# Side-chain replacements in a minibinder against a lysozyme inhibitor

Target, the membrane-bound inhibitor of C-type lysozyme from Aurantimonadaceae: MRRLYFRRWTPVRCLSVVGAMLVAIGGTPHAHSETVSLDLDGPVDRQSVAYECRASADAQPTSLSVEYLNMPTNNLAILPVEGSPRLFVSTLSASGAKYVSGEWVWWTKGPRGDLYSERRKESSETTVCRVTR

Starting design, a 70-residue minibinder: MRDLLRRLRRAIRRLPIRGGRYNRSEVIAAMARLGASDEAWDVFERADDEAAEQPGITWDEFLDLMERLA

This is the structural model for those sequences.
């Protein structure tokens, strides 16, 4: 799991302070990422897909990585929403593949994926994504 | 296109769930890894639309469909 705080640590400051001044060194902060084991039938196929996304027509593009976990009877997707990873579970869809996590929907069709909230449909825009690689 | 479909079939056959139902996320992942062109993605989208009318389509049947639409 990748840490989002790499840019906040500077070795130069630690080096400058070790001998004399600020002691902000309480060891490296640990990301509180926990491992969960799921007793589901395997085998598991794990695929990572990179997308380029726009939160609105005029927004700057951002990168999104979605991890798909496919099993005989279970299909999951893991992707960040509002800066935090969320687990999505597949659901029925007439077209494409739809995944849900609480109020959030990740809906793919071809190379396109749409991320939106069912609770905020009228007040928020759909984030529109397209596979880059 | 024929080279992409051949490579795609090979990639799909390595999946642990063989002979199973079509799963689009696995095809999407493989096409992305293989550097599929916009034309190839268009063929995939058309095949996926047709597959929605065929519940239980298999991997092999889906790839045959892509080949016919190419």
């Amino acid at each position: 799991m990748r840490r989002l705080y790499f840019r906040r640590w500077t070795p130069v400051r630690c080096l400058s302070v070790v001998g004399a001044m600020l002691v902000a060194i309480g060891g490296t902060p640990h990301a509180h990422s926990e491992t969960v084991s799921l007793d589901l039938d395997g085998p598991v196929d794990r695929q990572s897909v990179a997308y380029e996304c726009r939160a609105s027509a005029d927004a700057q593009p951002t990168s999104l990585s979605v991890e798909y976990l496919n099993m005989p009877t279970n299909n999951l997707a893991i992707l960040p929403v509002e800066g935090s990873p969320r687990l999505f579970v597949s659901t029925l869809s007439a077209s494409g593949a739809k995944y849900v996590s609480g109020e959030w929907v990740w809906w793919t069709k071809g190379p396109r994926g749409d991320l939106y909230s069912e609770r905020r449909k009228e007040s928020s825009e759909t984030t529109v994504c397209r596979v880059t690689r | 296109m024929r080279d992409l479909l051949r490579r795609l079939r090979r990639a799909i056959r390595r999946l642990p769930i063989r002979g199973g139902r079509y799963n689009r996320s696995e095809v999407i992942a493989a096409m992305a890894r293989l550097g599929a062109s916009d034309e190839a993605w268009d063929v995939f989208e058309r095949a996926d639309d047709e597959a929605a009318e065929q519940p239980g389509i298999t991997w092999d049947e889906f790839l045959d469909l892509m080949e016919r639409l190419a």

The site consists of target strands and neighbouring loops. In the starting complex, binder helix 2 lies against the target's Asp45, Gln47, Val49, Tyr68 and Asn70 and reaches Gly96 and Ala97, while the preceding binder loop rests near Pro43 and Asp45. Binder helix 3 covers the target's Gly110, Pro111 and Val131 and forms salt bridges with Lys109 and Arg130.

Each round makes one replacement in the current lead, the best design so far. All structures and effects described here are computed predictions, untested by experiment.

## Round 1: A32K

A32K, in helix 2, is predicted to weaken binding and is not kept. The binder's Ala32 only grazes the target's Val131, and with lysine the complex has no reliable predicted arrangement. A long, charged side chain may be hard to accommodate beside this nonpolar residue.

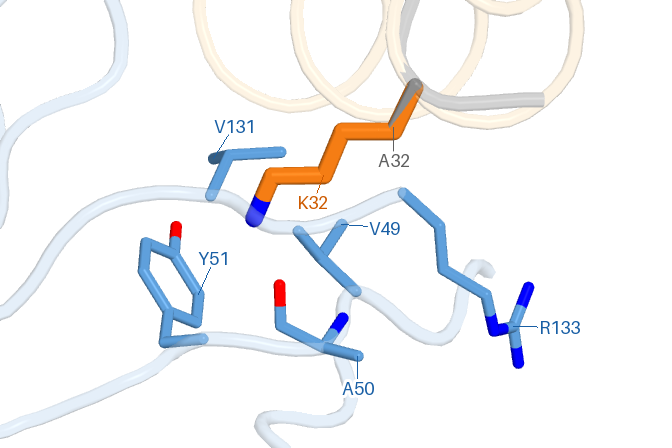
A32K laid onto the earlier pose, with the old side chain in gray, the new one in orange and target residues, including Val49, Val131 and Arg133, in blue. Throughout, dashed lines are the polar contacts of just the one model drawn; the text counts only contacts that most of the models share.

## Round 2: W41V

The W41V variant is expected to be a weaker binder, so tryptophan stays. From helix 3, Trp41 spreads over the target's Gly110, Pro111 and Val131. The valine variant cannot be placed with confidence, plausibly because a small branched side chain, although hydrophobic, cannot span the surface that the indole ring covers.

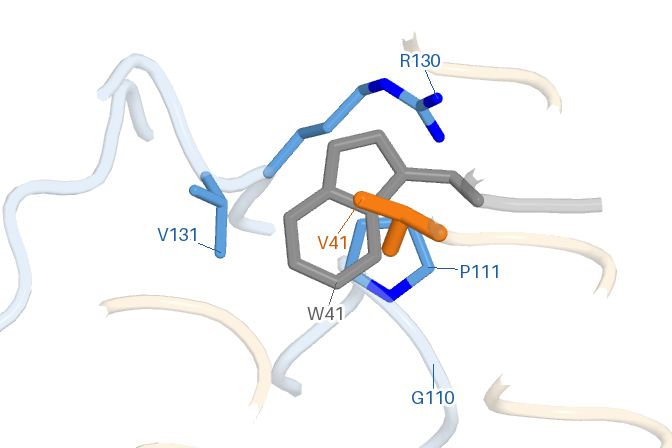
W41V laid onto the earlier pose, with target Gly110, Pro111, Arg130 and Val131.

## Round 3: R24T

R24T, in helix 2, leaves predicted binding about the same and is not adopted. Threonine keeps arginine's packing against the target's Gly96 and Ala97 but loses its hydrogen bond to the Gly96 backbone. Elsewhere, the salt bridge from binder Asp38 to target Arg130 disappears, while binder Ala36 and Asp48 gain hydrogen bonds to target Arg133 and Gly110, respectively. These changes may roughly cancel.

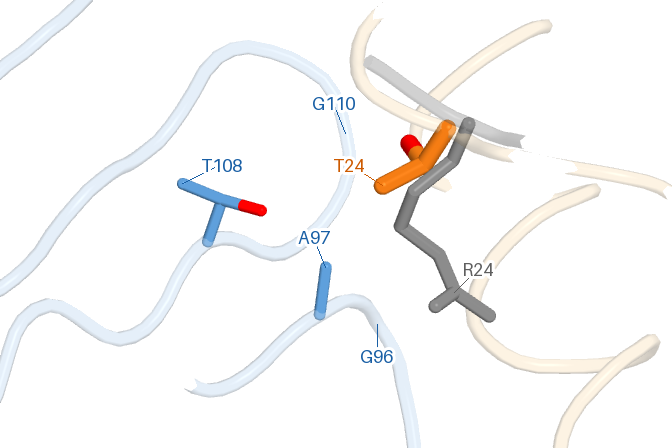
R24T with target Gly96, Ala97, Thr108 and Gly110.

## Round 4: D49E

With D49E, in helix 3, the design is predicted to bind worse, and the starting sequence remains the current lead. Binder Asp49 forms a salt bridge with target Lys109, whereas the glutamate variant yields no dependable pose. Since the charge is preserved, the extra methylene group is the likely difficulty.

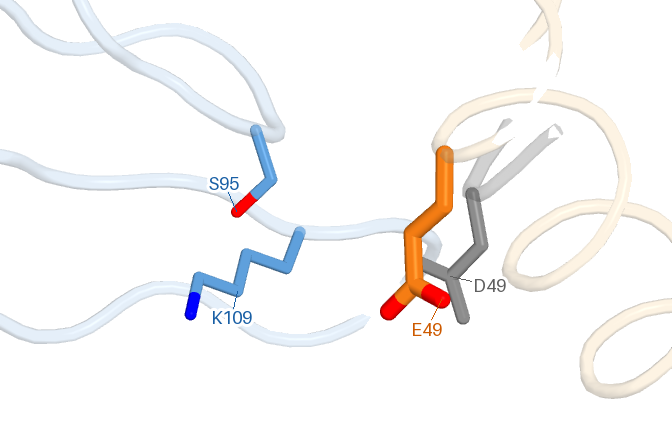
D49E with target Ser95 and Lys109.

## Round 5: E26P

E26P is predicted to strengthen binding, and the variant becomes the current lead. Binder Glu26 touches the target's Asp45 and Asn70, which puts negative charges close together. Proline rests against target Gln47 instead. Relief of that repulsion is a reasonable explanation, and the position lies near the start of helix 2, where proline is generally easier to accommodate than in mid-helix.

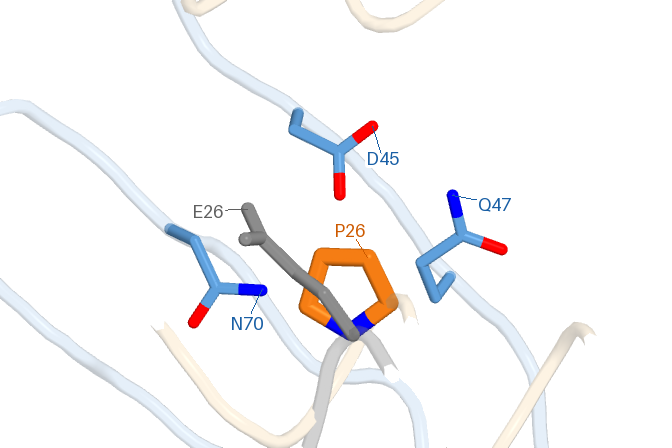
E26P with target Asp45, Gln47 and Asn70.

## Round 6: E45R

The E45R variant is predicted to bind much more weakly and is set aside. In the current lead, Glu45 of helix 3 lies against the target's Lys109 and Gly110, with Arg112 nearby. No trustworthy pose emerges with arginine. The replacement probably turns an attraction to this basic patch into repulsion, while also adding bulk.

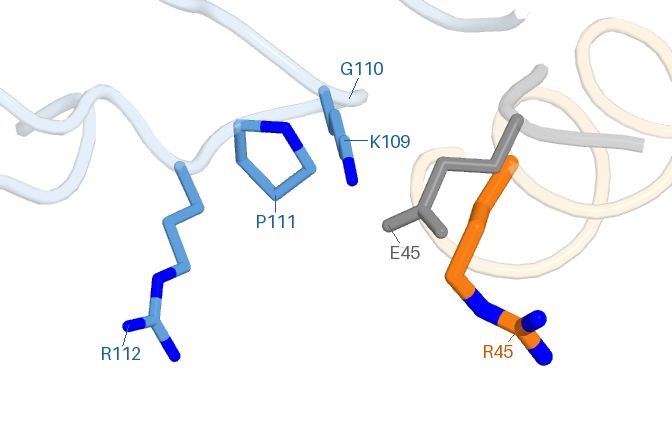
E45R with target Lys109, Gly110, Pro111 and Arg112.

## Round 7: D49E

D49E, now made in the design carrying Pro26, is again predicted to weaken binding and is dropped. Here binder Asp49 only brushes the target's Ser95 and Gly96, yet glutamate once more leaves the placement uncertain. Such light contacts do not explain the result, though the repeat suggests a preference for the shorter acid that does not depend on a salt bridge.

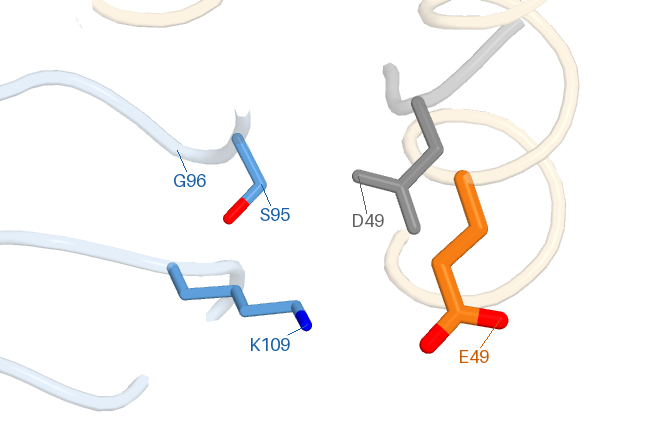
D49E with target Ser95, Gly96 and Lys109.

## Round 8: E45Q

E45Q is expected to give a weaker binder, so glutamate is retained. Glutamine is nearly the same size as binder Glu45, which sits against target Lys109 and Gly110, but the variant has no well-defined pose. That a neutral look-alike falls short suggests that the negative charge itself is useful here.

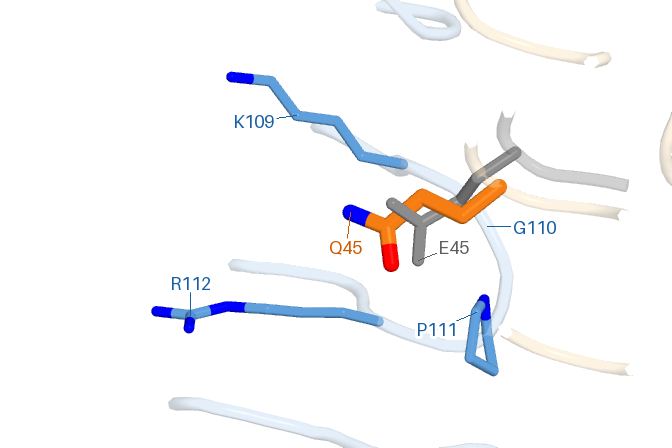
E45Q with target Lys109, Gly110, Pro111 and Arg112.

## Round 9: S25L

Predicted binding is essentially unchanged by S25L, in helix 2, and the current lead stands. Binder Ser25 touches target Tyr68 and hydrogen-bonds to Tyr99, while leucine meets Asn75 and Ala97 in a shifted pose. Binder Arg24 gains a hydrogen bond to the backbone of target Ser93, but binder Phe44 and Glu45 leave target Gly110. The larger side chain appears to be accommodated by moving the binder, with no net benefit.

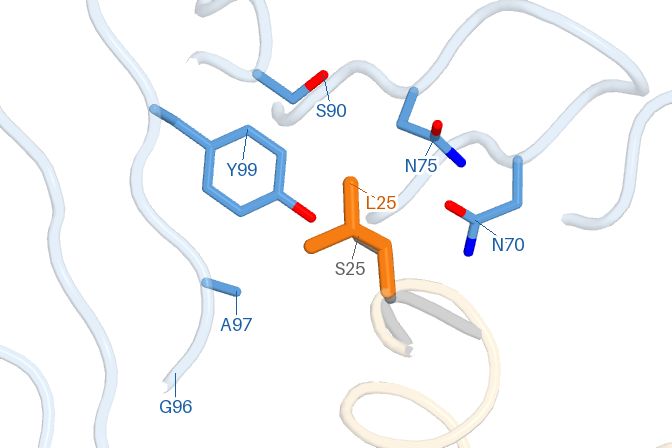
S25L, with the old binder laid onto the new pose, near target Asn70, Asn75, Ala97 and Tyr99.

## Round 10: N23S

The N23S variant is predicted to bind better and becomes the current lead, carrying E26P with it. In the loop just before helix 2, binder Asn23 contacts target Asn70 and hydrogen-bonds to Asn75. Serine preserves these interactions and adds a hydrogen bond to Asn70. Its short, hydroxyl-bearing side chain may fit more easily among the target's amides.

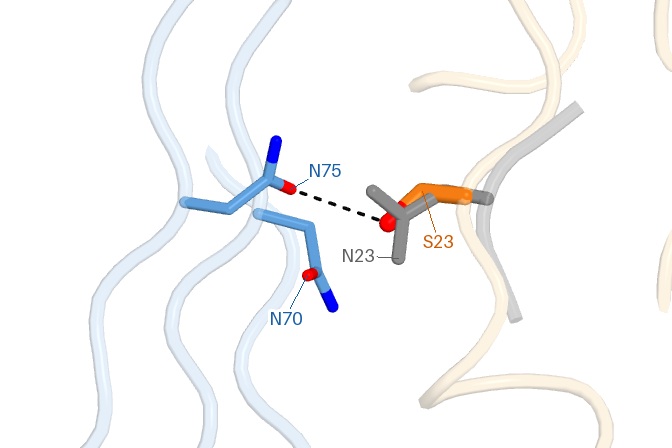
N23S with target Asn70 and Asn75.

## Round 11: S25Q

S25Q is predicted to weaken binding and is not carried forward. Binder Ser25 now touches target Tyr68 and hydrogen-bonds to Asn70, whereas glutamine lies against Asn75 and the pose shifts. Some contacts form elsewhere, but binder Ser23 loses its hydrogen bond to target Asn70, and binder Arg24 and Pro26 leave target Ala97 and Gln47. Leucine and glutamine both displace the binder, which suggests that the unshifted pose has room only for a small residue.

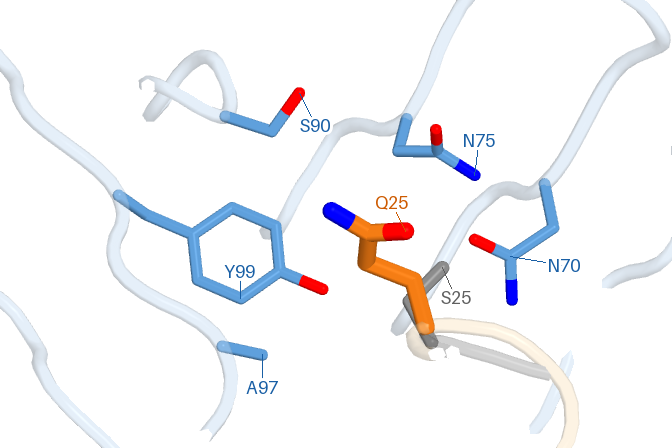
S25Q, with the old binder laid onto the new pose, near target Asn70, Asn75, Ala97 and Tyr99.

## Round 12: E45K

With E45K the design is predicted to bind more weakly, and Glu45 stays. Lysine keeps the contact with target Gly110 but not with Lys109, and the salt bridge between binder Asp49 and target Lys109, present in the current lead, is lost. Together with the arginine and glutamine results, this points to a preference for an acid opposite the basic patch.

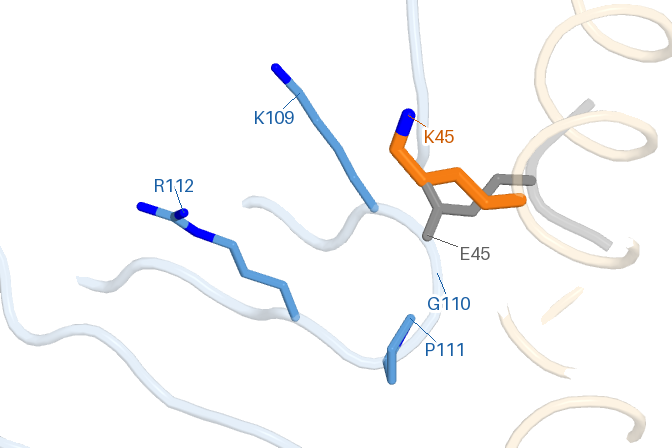
E45K with target Lys109, Gly110, Pro111 and Arg112.

## Round 13: P26G

The P26G variant is predicted to bind about as well as the current lead, which keeps proline. Binder Pro26 lies against target Gln47 and Asn70, while glycine scarcely reaches Gln47. Binder Ser23 gains a hydrogen bond to target Asp45, and some packing by binder Pro16, Ile17 and Ala29 is lost. The tolerance of glycine suggests that E26P owes more to removing glutamate than to adding a ring.

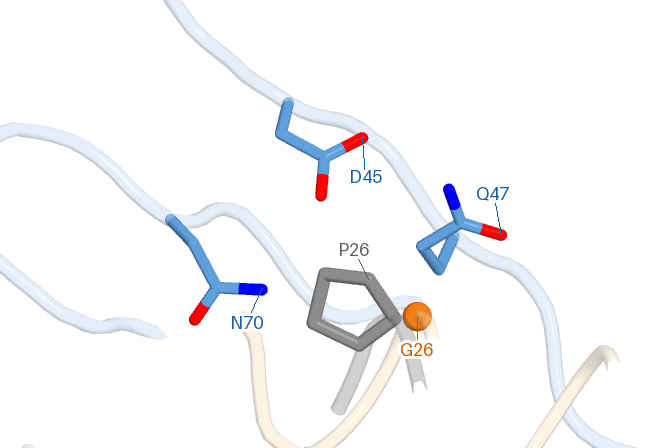
P26G with target Asp45, Gln47 and Asn70.

## Round 14: D48S

D48S, in helix 3, is expected to make a weaker binder and is discarded. Binder Asp48 has only a marginal contact with target Gly96, and serine makes no lasting contact. Despite some gains elsewhere, the binder loses the Ser23 hydrogen bond to target Asn70, the Phe44 packing on target Gly110 and the Asp49 salt bridge to target Lys109. The effect may be indirect, through the charge or seating of helix 3.

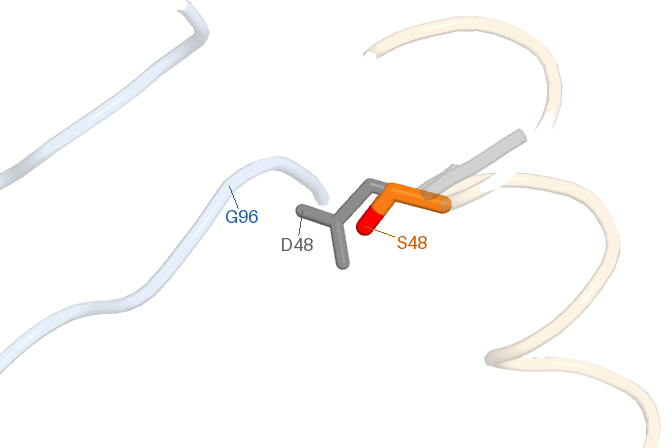
D48S with target Gly96.

## Round 15: I17G

I17G is predicted to strengthen binding greatly and joins E26P and N23S in the current lead. The binder's loop residue Ile17 rests on target Pro43, Asp45 and Asn70, whereas glycine has no persistent target contact. Binder Ser25, Ala32 and Asp49 gain packing against target Gln47, Val131 and Ser95, respectively.

Removing the bulky side chain may free the loop and let the helices settle. The gain comes even though binder Pro16 leaves target Asp45, binder Ser23 loses its hydrogen bond to target Asn70, and binder Asp49 loses its salt bridge to target Lys109, so none of these interactions appears essential.

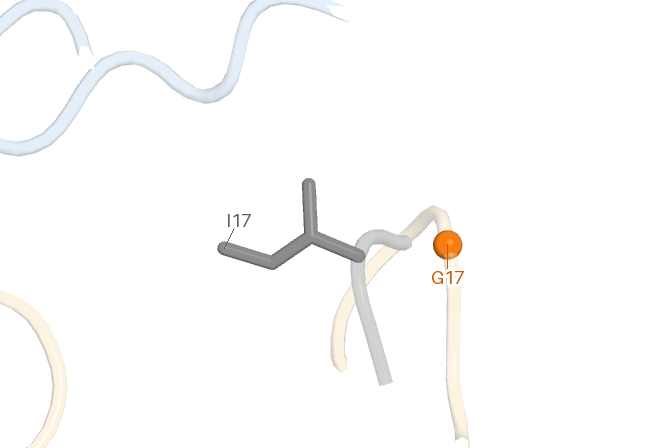
I17G, with the old binder laid onto the new pose and no target residue close enough to be drawn.

## Round 16: W59Y

The W59Y variant is predicted to bind more tightly and takes over as the current lead. Trp59, in binder helix 4, has no stable contact with the target, and tyrosine only skims target Asp45. Binder Ile28 also loses its packing against target Val49. The contacts do not account for the gain, which might arise from how the smaller ring fits within the binder.

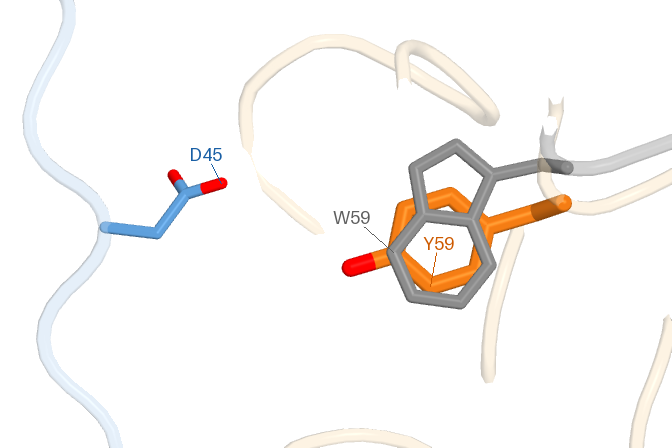
W59Y with target Asp45.

## Round 17: F44W

With F44W the design is predicted to bind far worse, so phenylalanine is kept. Phe44, in binder helix 3, sits on target Gly110, and the tryptophan variant cannot be positioned reliably. Glycine lets a ring approach the target backbone closely, and the larger indole probably does not fit the same space.

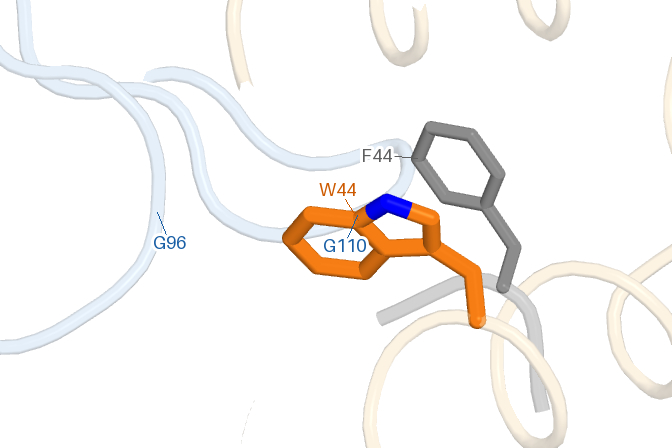
F44W with target Gly96 and Gly110.

## Round 18: P26T

P26T is predicted to weaken binding sharply, and the current lead is unchanged. Binder Pro26 packs against target Gln47, whereas threonine hydrogen-bonds to Asp45. Binder Ser23 trades packing on target Asn70 for a hydrogen bond, and binder Ile28 regains target Val49. These contacts do not explain so large a loss. Both glutamate and threonine engage target Asp45 and fare poorly, so this position may suit residues that stay clear of it.

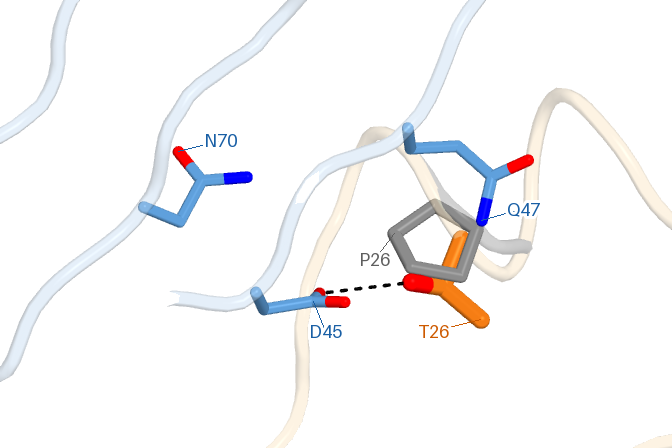
P26T with target Asp45, Gln47 and Asn70.

## The design with I17G, N23S, E26P and W59Y

The best design overall is the one from round 16: MRDLLRRLRRAIRRLPGRGGRYSRSPVIAAMARLGASDEAWDVFERADDEAAEQPGITYDEFLDLMERLA

It is predicted to bind far better than the starting design, and its interface is modelled with confidence.

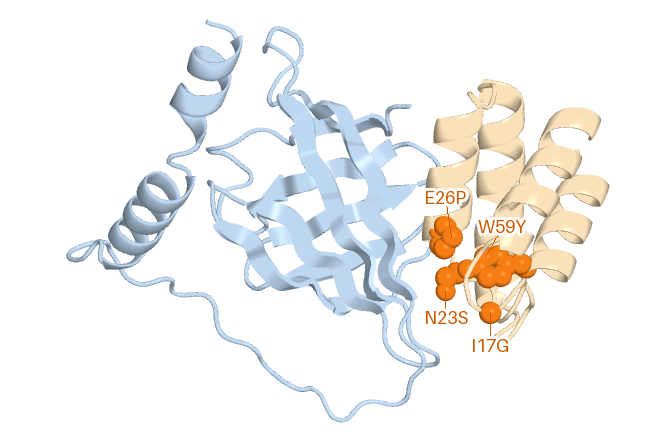
The whole final complex, with the target in pale blue, the binder in pale orange and the side chains that differ from the start as orange spheres.

## What this target wants from a binder

On helix 3, the predictions favor aromatic rings of particular sizes flanked by acids. Binder Trp41 covers target Gly110, Pro111 and Val131, and binder Phe44 rests on Gly110. Shrinking the former to valine or enlarging the latter to tryptophan is disfavored. Binder Glu45, which lies against target Lys109 and pairs with Arg112 in the final complex, is preferred over glutamine, lysine and especially arginine. Aspartate is favored over serine at position 48 and over glutamate at position 49, where it ends up touching target Ser95 and hydrogen-bonding to the Gly96 backbone. Binder Asp38 pairs with target Arg130, although no round tests it directly.

In and just before helix 2, the predictions mostly favor compact residues against the target strands: binder Ser23 and Ser25 by target Asn70, binder Pro26 on target Gln47, and binder Ala32 on target Val131. Threonine at 24, leucine at 25 and glycine at 26 are tolerated without gain. The residues to avoid are glutamine at 25, glutamate or threonine at 26, and lysine at 32.

Away from the main contacts, the predictions favor glycine at binder position 17 and tyrosine at 59. The largest predicted gain comes from removing a side chain that touches the target, while a replacement that adds a hydrogen bond gives one of the largest losses. Overall fit therefore appears to matter more here than simply adding contacts.